The surface the binder covers on DinB, a damage-inducible protein from Gammaproteobacteria, is mostly helical, with aromatic and aliphatic side chains interspersed among polar ones. The binder is a 76-residue minibinder that lays its first and fourth helices against it. Nothing here is measured: structures and outcomes alike are computed.

The target sequence, possibly one domain of the protein, is: MQFAKAFQYKKWANRNLLDYGEQQFSKLPESDGTFFIRILNHTTVVDSLFISRILGEPEKYRGDNTVETPTLSALRDTMNLNDSWLVHYAESAS

The starting binder is: MNFFEFLLEILAIAVKIFSRLDSKANEKAREEIKEEVDEIDDEELKRFLRRLVENAKGSAALRLLRRFVRVGRKLQ

Co-folded model of the target and the binder:
Amino acid sequence: MQFAKAFQYKKWANRNLLDYGEQQFSKLPESDGTFFIRILNHTTVVDSLFISRILGEPEKYRGDNTVETPTLSALRDTMNLNDSWLVHYAESAS
Amino acid sequence: MNFFEFLLEILAIAVKIFSRLDSKANEKAREEIKEEVDEIDDEELKRFLRRLVENAKGSAALRLLRRFVRVGRKLQ
């Protein structure tokens, strides 16, 4: 239970950070907005590498972030995919 | 594996970013949120969120943290 709840909180937290960032981006210096997107992208790239190791599949990324900064929409889609997978994984393992 | 620790570091960075929007003290809001933090059952989450609330500046960062605190209370 505590294990699965941690991943449920993480999924909610990532969505909340994306939503809050979207609400505040026009008020931020452009560099802060880009940095914010890139720190979240780092977390979901690391999640994808972890998922690949669990599944025994080839890693999709060569590093712990991407050269290009994703759009907020693309980041949201990627994070939702990885977080949903991790929640399901954690629920199955408990 | 400590995905929770990774999340906490990302939240700390987000708090720093949003503190730049408004750095004026808001002690009333901070104290209200600290009281809500004390109701969180998970000791690691409680300790971490308390630390972030102490360090947050301005309304943008505190509003973000209040949402995290309130959902953290619901995970009881």

The binder's first helix runs from the target's Phe7 and Phe50 past Ile39 to Phe35, Phe36 and Leu28. Its fourth follows the target's Tyr20, Leu17, Trp12 and Tyr9. Every change is made to the binder and compared with the working design, the best so far.

Trial 1 changes Phe68 to His and Gly72 to Leu, and predicted affinity improves greatly. In the fourth helix, Phe68 lay against the target's Tyr9, Trp12, Ala13 and Leu17, with a backbone hydrogen bond to Tyr9. Histidine still rests on Trp12 and Ala13 and hydrogen bonds to Tyr9 and Asn16, while the binder's Arg67 lets go of Asn16. Leu72 packs against target Tyr9, which glycine only grazed. A polar ring plausibly suits this mixed site, and leucine adds nonpolar cover, but their shares cannot be separated. Both enter the working design.

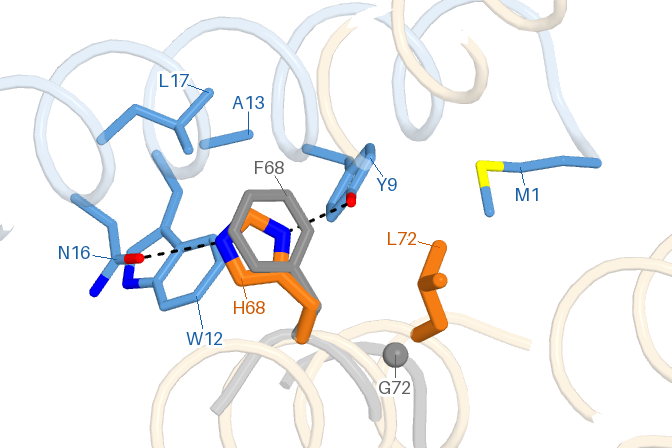
Phe68 to His and Gly72 to Leu near target Tyr9, Trp12 and Asn16, with old side chains gray, new ones orange and target residues blue. Only one of the repeated predictions is pictured each time, with dashes for its possible hydrogen bonds; some don't hold up in repeat predictions, and the text doesn't count them.

In trial 2 the binder is changed by Phe3 to Val and Arg67 to Lys, with no net effect on predicted binding. Early in the first helix, valine keeps the target's Phe7 and trades Phe50 for Lys10. Lysine lies on target Trp12 as arginine did, presumably through a similar aliphatic stem. Neither change is kept.

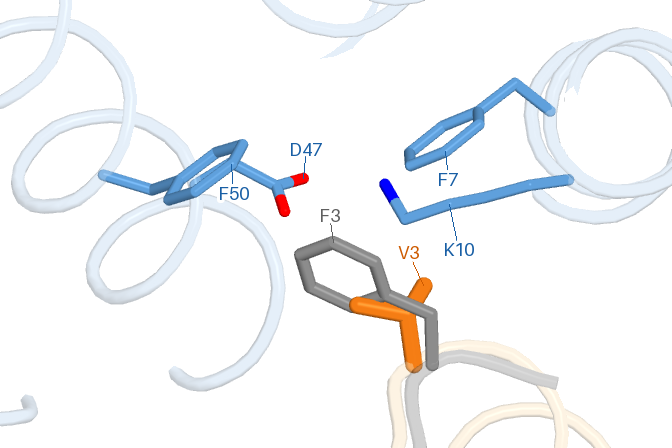
Phe3 to Val beside target Phe7, Lys10, Asp47 and Phe50.

Trial 3, Ala14 to Leu, is predicted to make the binder less potent. From the first helix, leucine reaches the target's Leu17 and Phe36, which alanine scarcely met. However, the binder's Ile17 loses target Leu28 and Phe36, and its Phe18 loses Phe36 too. The extra bulk seems to displace useful neighbours, and alanine stays.

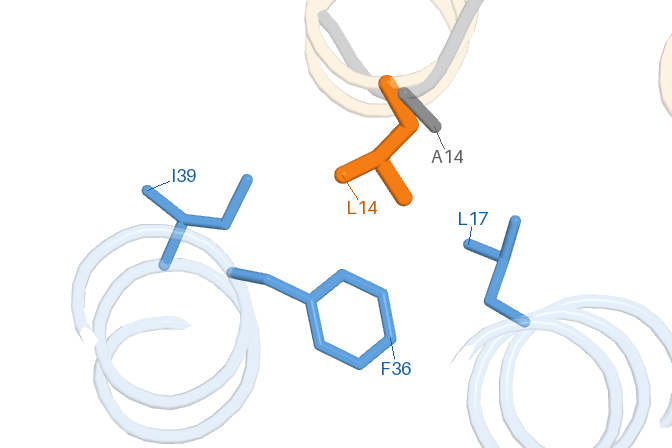
Ala14 to Leu beside target Leu17, Phe36 and Ile39.

For trial 4, Arg63 to Glu, the computed binding call is essentially unchanged. Either side chain only brushes the target's Tyr20 from the fourth helix, which may be why reversing the charge matters so little. Arginine remains.

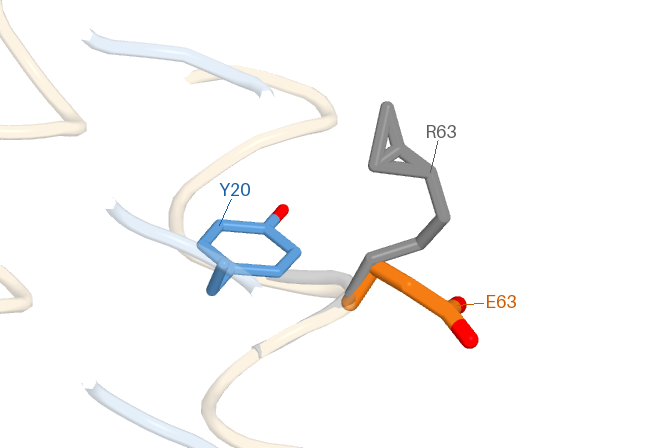
Arg63 to Glu beside target Tyr20.

Trial 5 makes three changes, Phe4 to His, Arg20 to Ile and Val71 to Leu, and predicted affinity falls sharply. Phe4 had covered the target's Met1 and Tyr9, Arg20 had formed a salt bridge with Asp32, and Val71 had touched Tyr9 and Trp12. The variant has no reliable placement on the target, so there are no new contacts to single out a cause. All are discarded.

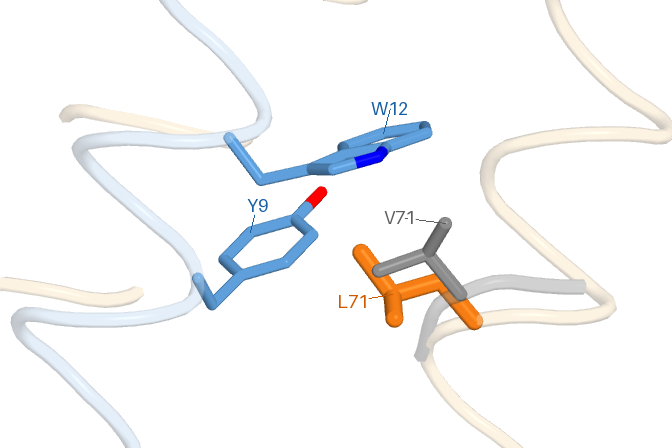
Val71 to Leu beside target Tyr9 and Trp12.

In trial 6 the binder receives Met1 to Phe, Ala14 to Lys and Leu21 to Arg, and what follows is severe impairment of predicted binding. The binder's Met1 had no stable contact, while Leu21 lay on the target's Gln24, Lys27 and Leu28. No dependable complex emerges. Lysine may be too long and charged for a site near target Leu17 and Phe36 where even leucine did harm, though it is not tested alone. The working design stands.

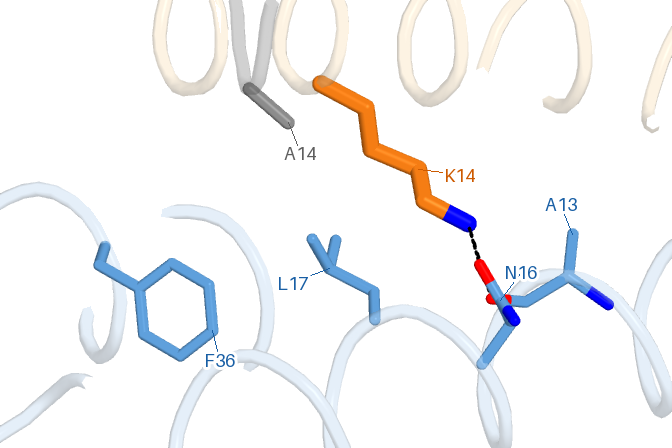
Ala14 to Lys among target Ala13, Asn16, Leu17 and Phe36.

Trial 7, Leu75 to Phe, is expected to leave the binder about equally potent. At the end of the fourth helix, leucine packed on the target's Tyr9 and made a backbone hydrogen bond to Lys5. Phenylalanine spreads over Lys5, Gln8 and Tyr9 without that bond, apparently an even exchange. Leucine is retained.

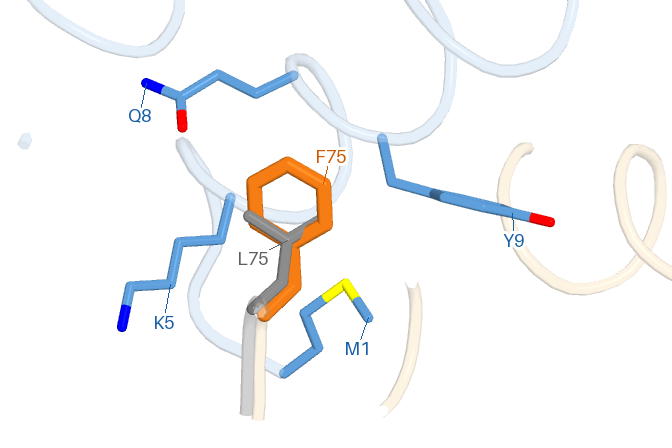
Leu75 to Phe beside target Lys5, Gln8 and Tyr9.

With Leu21 to Trp and Leu64 to Arg in trial 8, the computed call is much weaker binding, and the binder's position becomes uncertain. Leu64, in the fourth helix, had rested on the target's Leu17 and Tyr20, where a charge could be costly. Tryptophan might also crowd the target around Gln24 and Leu28. Either could be responsible, and neither is kept.

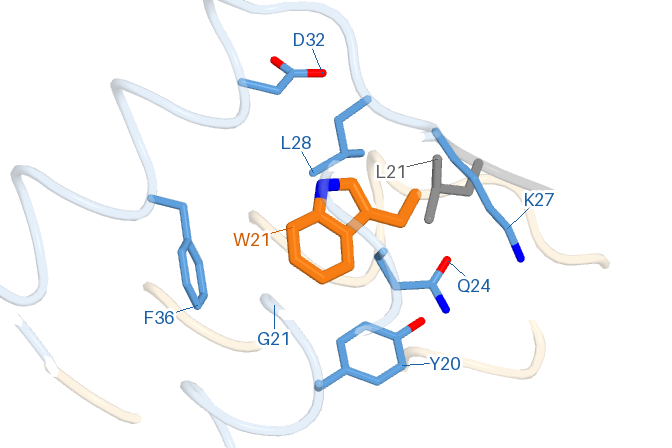
Leu21 to Trp near target Gln24, Lys27, Leu28 and Phe36.

Trial 9 introduces Arg20 to Glu, Asp41 to Glu and Val71 to Lys, and predicted affinity improves. Lys71 keeps valine's contacts with the target's Tyr9 and Trp12, and the binder's Met1 gains target Val46. Position 41, in a loop, has no steady contact either way. Glu20 replaces the salt bridge to target Asp32 with a like-charge approach, ordinarily unfavorable, so the contacts do not really explain the gain. All three join the working design.

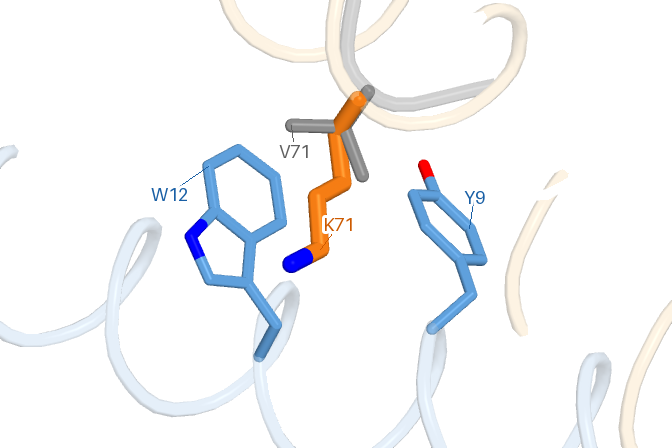
Val71 to Lys beside target Tyr9 and Trp12.

In trial 10 the binder is altered by Phe4 to Ile and Ile13 to Leu, and modelled binding suffers. Both lie in the first helix. Ile4 keeps the target's Met1 and Tyr9 but loses Ala6, while Leu13 keeps Ile39 but loses Phe35. The binder's Met1 also leaves target Val46, although its Asp42 gains a hydrogen bond to the backbone of target Met1. Thinner nonpolar packing is the likely cost, and the pair is dropped.

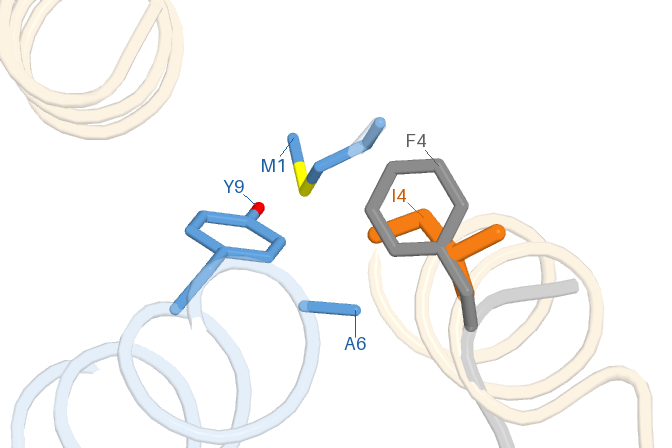
Phe4 to Ile beside target Met1, Ala6 and Tyr9.

Trial 11, with Glu20 to Arg, Leu64 to Phe and His68 to Phe, is predicted to make the binder far less potent. The salt bridge to target Asp32 returns, and Phe64 meets the same Leu17 and Tyr20 as leucine. Phe68 packs well enough but lacks histidine's hydrogen bonds to target Tyr9 and Asn16, even as the binder's Arg67 picks up Asn16 again. That loss is a reasonable suspect, though not an isolated one. Nothing carries forward.

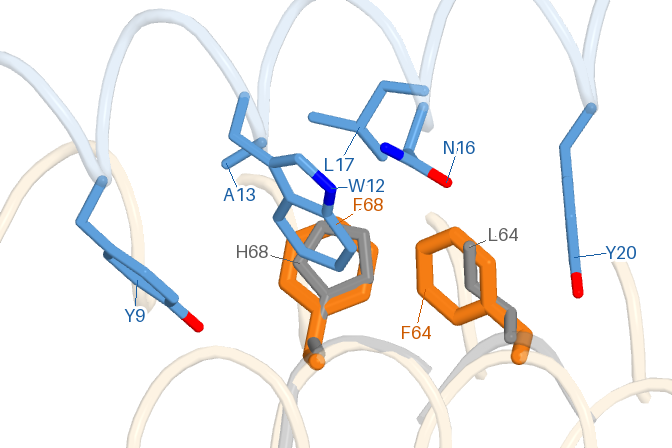
His68 to Phe and Leu64 to Phe near target Tyr9, Trp12, Asn16, Leu17 and Tyr20.

For trial 12, Arg67 to Met and His68 to Leu, the computed call is greatly weakened binding, with no trustworthy docked structure. Both original residues touched the target's Trp12. Leucine's side chain cannot hydrogen bond to target Tyr9 or Asn16, which again suggests that histidine's polarity matters. Both changes are set aside.

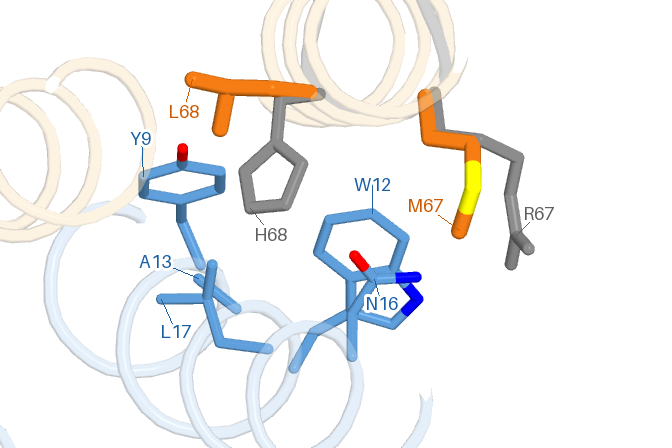
His68 to Leu and Arg67 to Met, laid onto the earlier design's pose, near target Tyr9, Trp12 and Asn16.

Trial 13 combines Phe4 to Ile, Ile17 to Leu and Leu75 to Phe, and predicted affinity worsens. Ile4 now touches only the target's Tyr9. Leu17 holds target Phe35 and Phe36 but exchanges nonpolar Leu28 for charged Asp32, and Phe75 behaves as before. Since Phe75 was neutral alone, suspicion falls on the first-helix changes. None is kept.

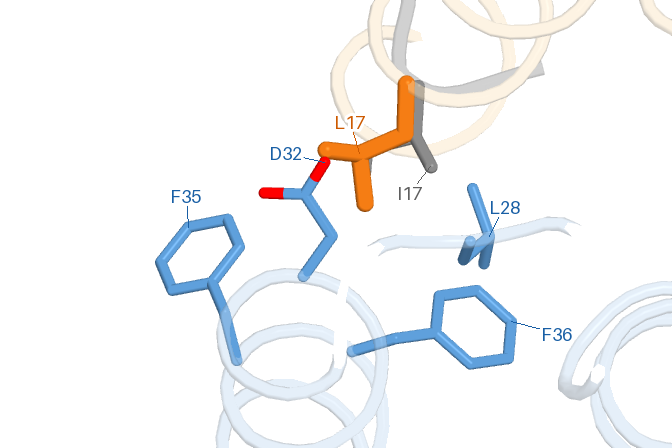
Ile17 to Leu among target Leu28, Asp32, Phe35 and Phe36.

In trial 14 the binder is changed only by Leu7 to Ala, and what follows is an enhancement of predicted binding. Alanine keeps the target's Tyr9 and Lys10 and gives up Ala13. The binder's Leu8 now reaches target Tyr9 as Lys71 leaves it, and Phe18 regains target Leu28. Removing bulk may let the first helix settle more comfortably. Ala7 enters the working design.

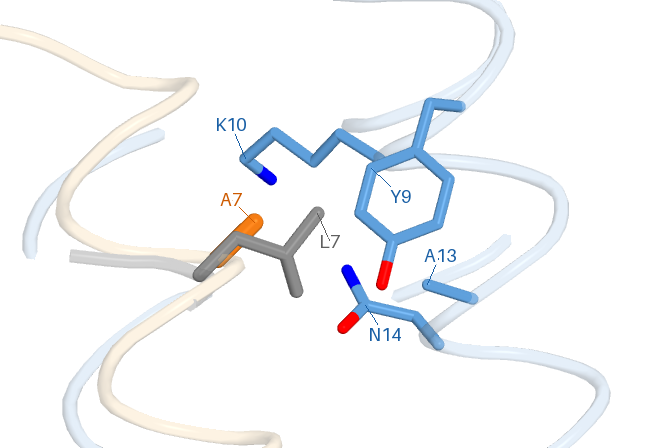
Leu7 to Ala beside target Tyr9, Lys10, Ala13 and Asn14.

Trial 15, Ala60 to Lys with Lys71 to Asp, is expected to leave the binder much less potent. Position 60, in the fourth helix, keeps its backbone hydrogen bond to the target's Tyr20. Asp71 still touches target Trp12 and adds a hydrogen bond to Asn16, so the contacts offer no clear explanation. A carboxylate may be a poor neighbour for the tryptophan ring, or Lys60 may be at fault. Both are discarded.

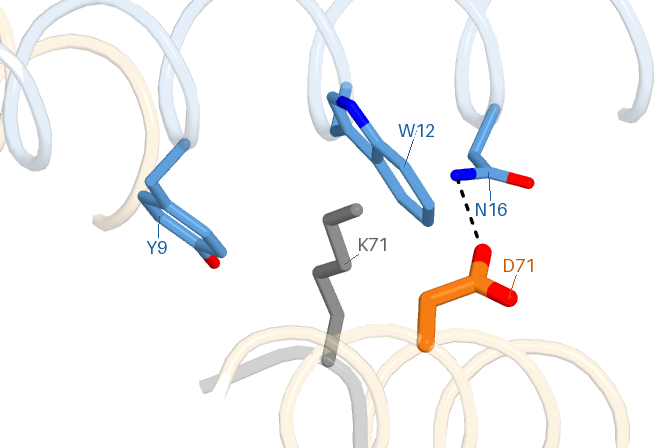
Lys71 to Asp beside target Tyr9, Trp12 and Asn16.

For trial 16, Leu75 to Ile, the computed call is little different. Isoleucine preserves the packing on target Tyr9 and the backbone bond to Lys5, and also touches Met1. The helix end seems to accept various hydrophobic shapes. Leucine stays.

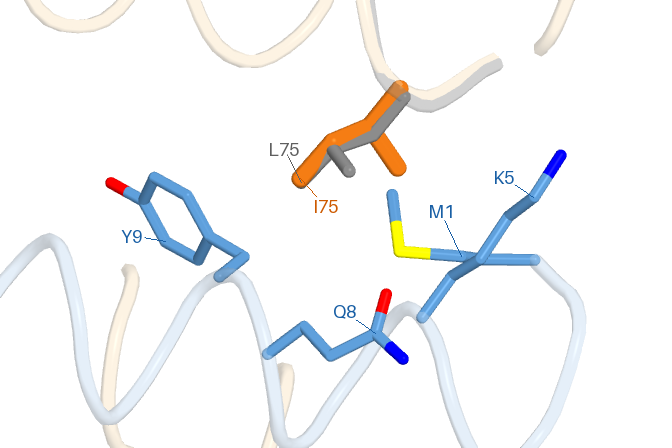
Leu75 to Ile beside target Met1, Lys5, Gln8 and Tyr9.

Trial 17 makes the changes His68 to Phe, Lys71 to Val and Leu72 to Gly, and predicted affinity drops steeply. No convincing complex forms. These reversions remove histidine's hydrogen bonds and Leu72's cover of target Tyr9 together, supporting the value of this stretch without ranking its residues. The working design is unaltered.

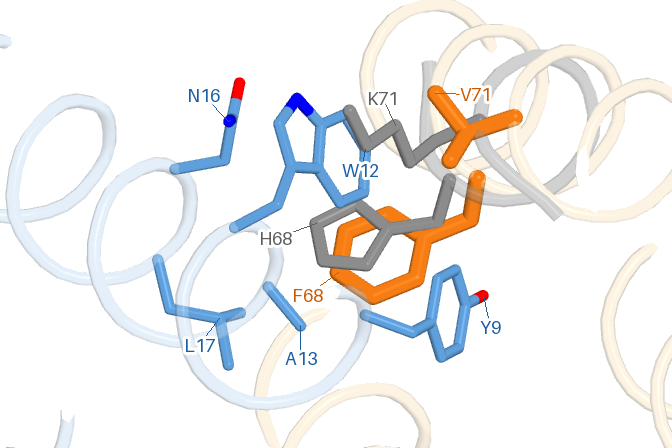
His68 to Phe and Lys71 to Val near target Tyr9, Trp12 and Asn16.

In trial 18 the binder takes Leu21 to Pro and Arg67 to Met, with no net effect on modelled binding. Proline gives up the target's Gln24, Lys27 and Leu28, and the binder's Glu20 no longer sits close to target Asp32, perhaps offsetting the loss. Met67 lies on target Tyr20 instead of Trp12. That methionine is tolerated here points to Leu68 as the likelier problem in trial 12. Neither change is adopted.

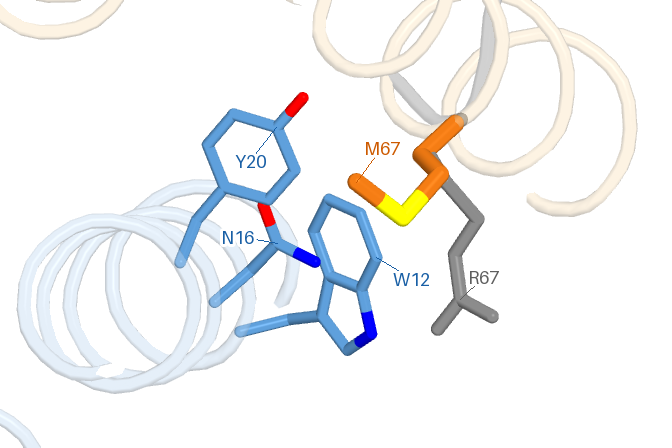
Arg67 to Met near target Trp12, Asn16 and Tyr20.

Trial 19, Phe6 to His and Leu21 to Tyr, is predicted to leave potency about level. In the first helix, His6 loses the target's His42 but hydrogen bonds to Thr43. Tyr21 keeps target Leu28, trades Gln24 and Lys27 for Pro29 and Asp32, and hydrogen bonds to Asp32. The new polar contacts may simply balance the lost packing, and neither change is kept.

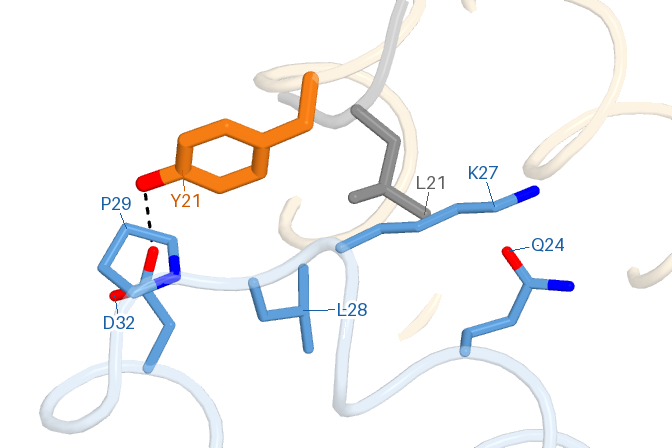
Leu21 to Tyr near target Gln24, Lys27, Leu28, Pro29 and Asp32.

The best design overall comes from trial 14 and carries Leu7 to Ala, Arg20 to Glu, Asp41 to Glu, Phe68 to His, Val71 to Lys and Gly72 to Leu. It is predicted to bind far better than the start, with a confidently modelled interface.

Its sequence is: MNFFEFALEILAIAVKIFSELDSKANEKAREEIKEEVDEIEDEELKRFLRRLVENAKGSAALRLLRRHVRKLRKLQ

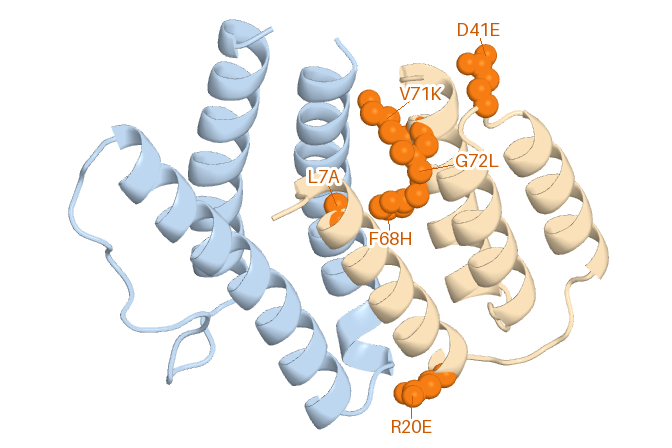
The final complex, with the target pale blue, the binder pale orange and side chains that differ from the start as orange spheres.

On the fourth helix, the predictions favor a polar ring at binder position 68, where histidine bonds to the target's Tyr9 and Asn16. Around it they favor leucine at 72 against target Tyr9, lysine at 71 against Trp12, and leucine at 64 over Leu17 and Tyr20, although these preferences all come from combined changes. On the first helix, they favor small residues at 7 and 14, each tested alone. They also favor keeping Phe4 against target Tyr9, and Ile13, Ile17 and Phe18 over the nonpolar patch formed by target Leu28, Phe35, Phe36 and Ile39.

Binder positions 63, 67 and 75 look permissive, as do 3, 6 and 21 in some combinations, and a salt bridge to target Asp32 appears dispensable. The predictions argue against bulk at 7 or 14 and, less directly, against a purely nonpolar side chain at 68, arginine at 64 or aspartate at 71. An added contact is worth having only if the neighbouring residues keep their fit.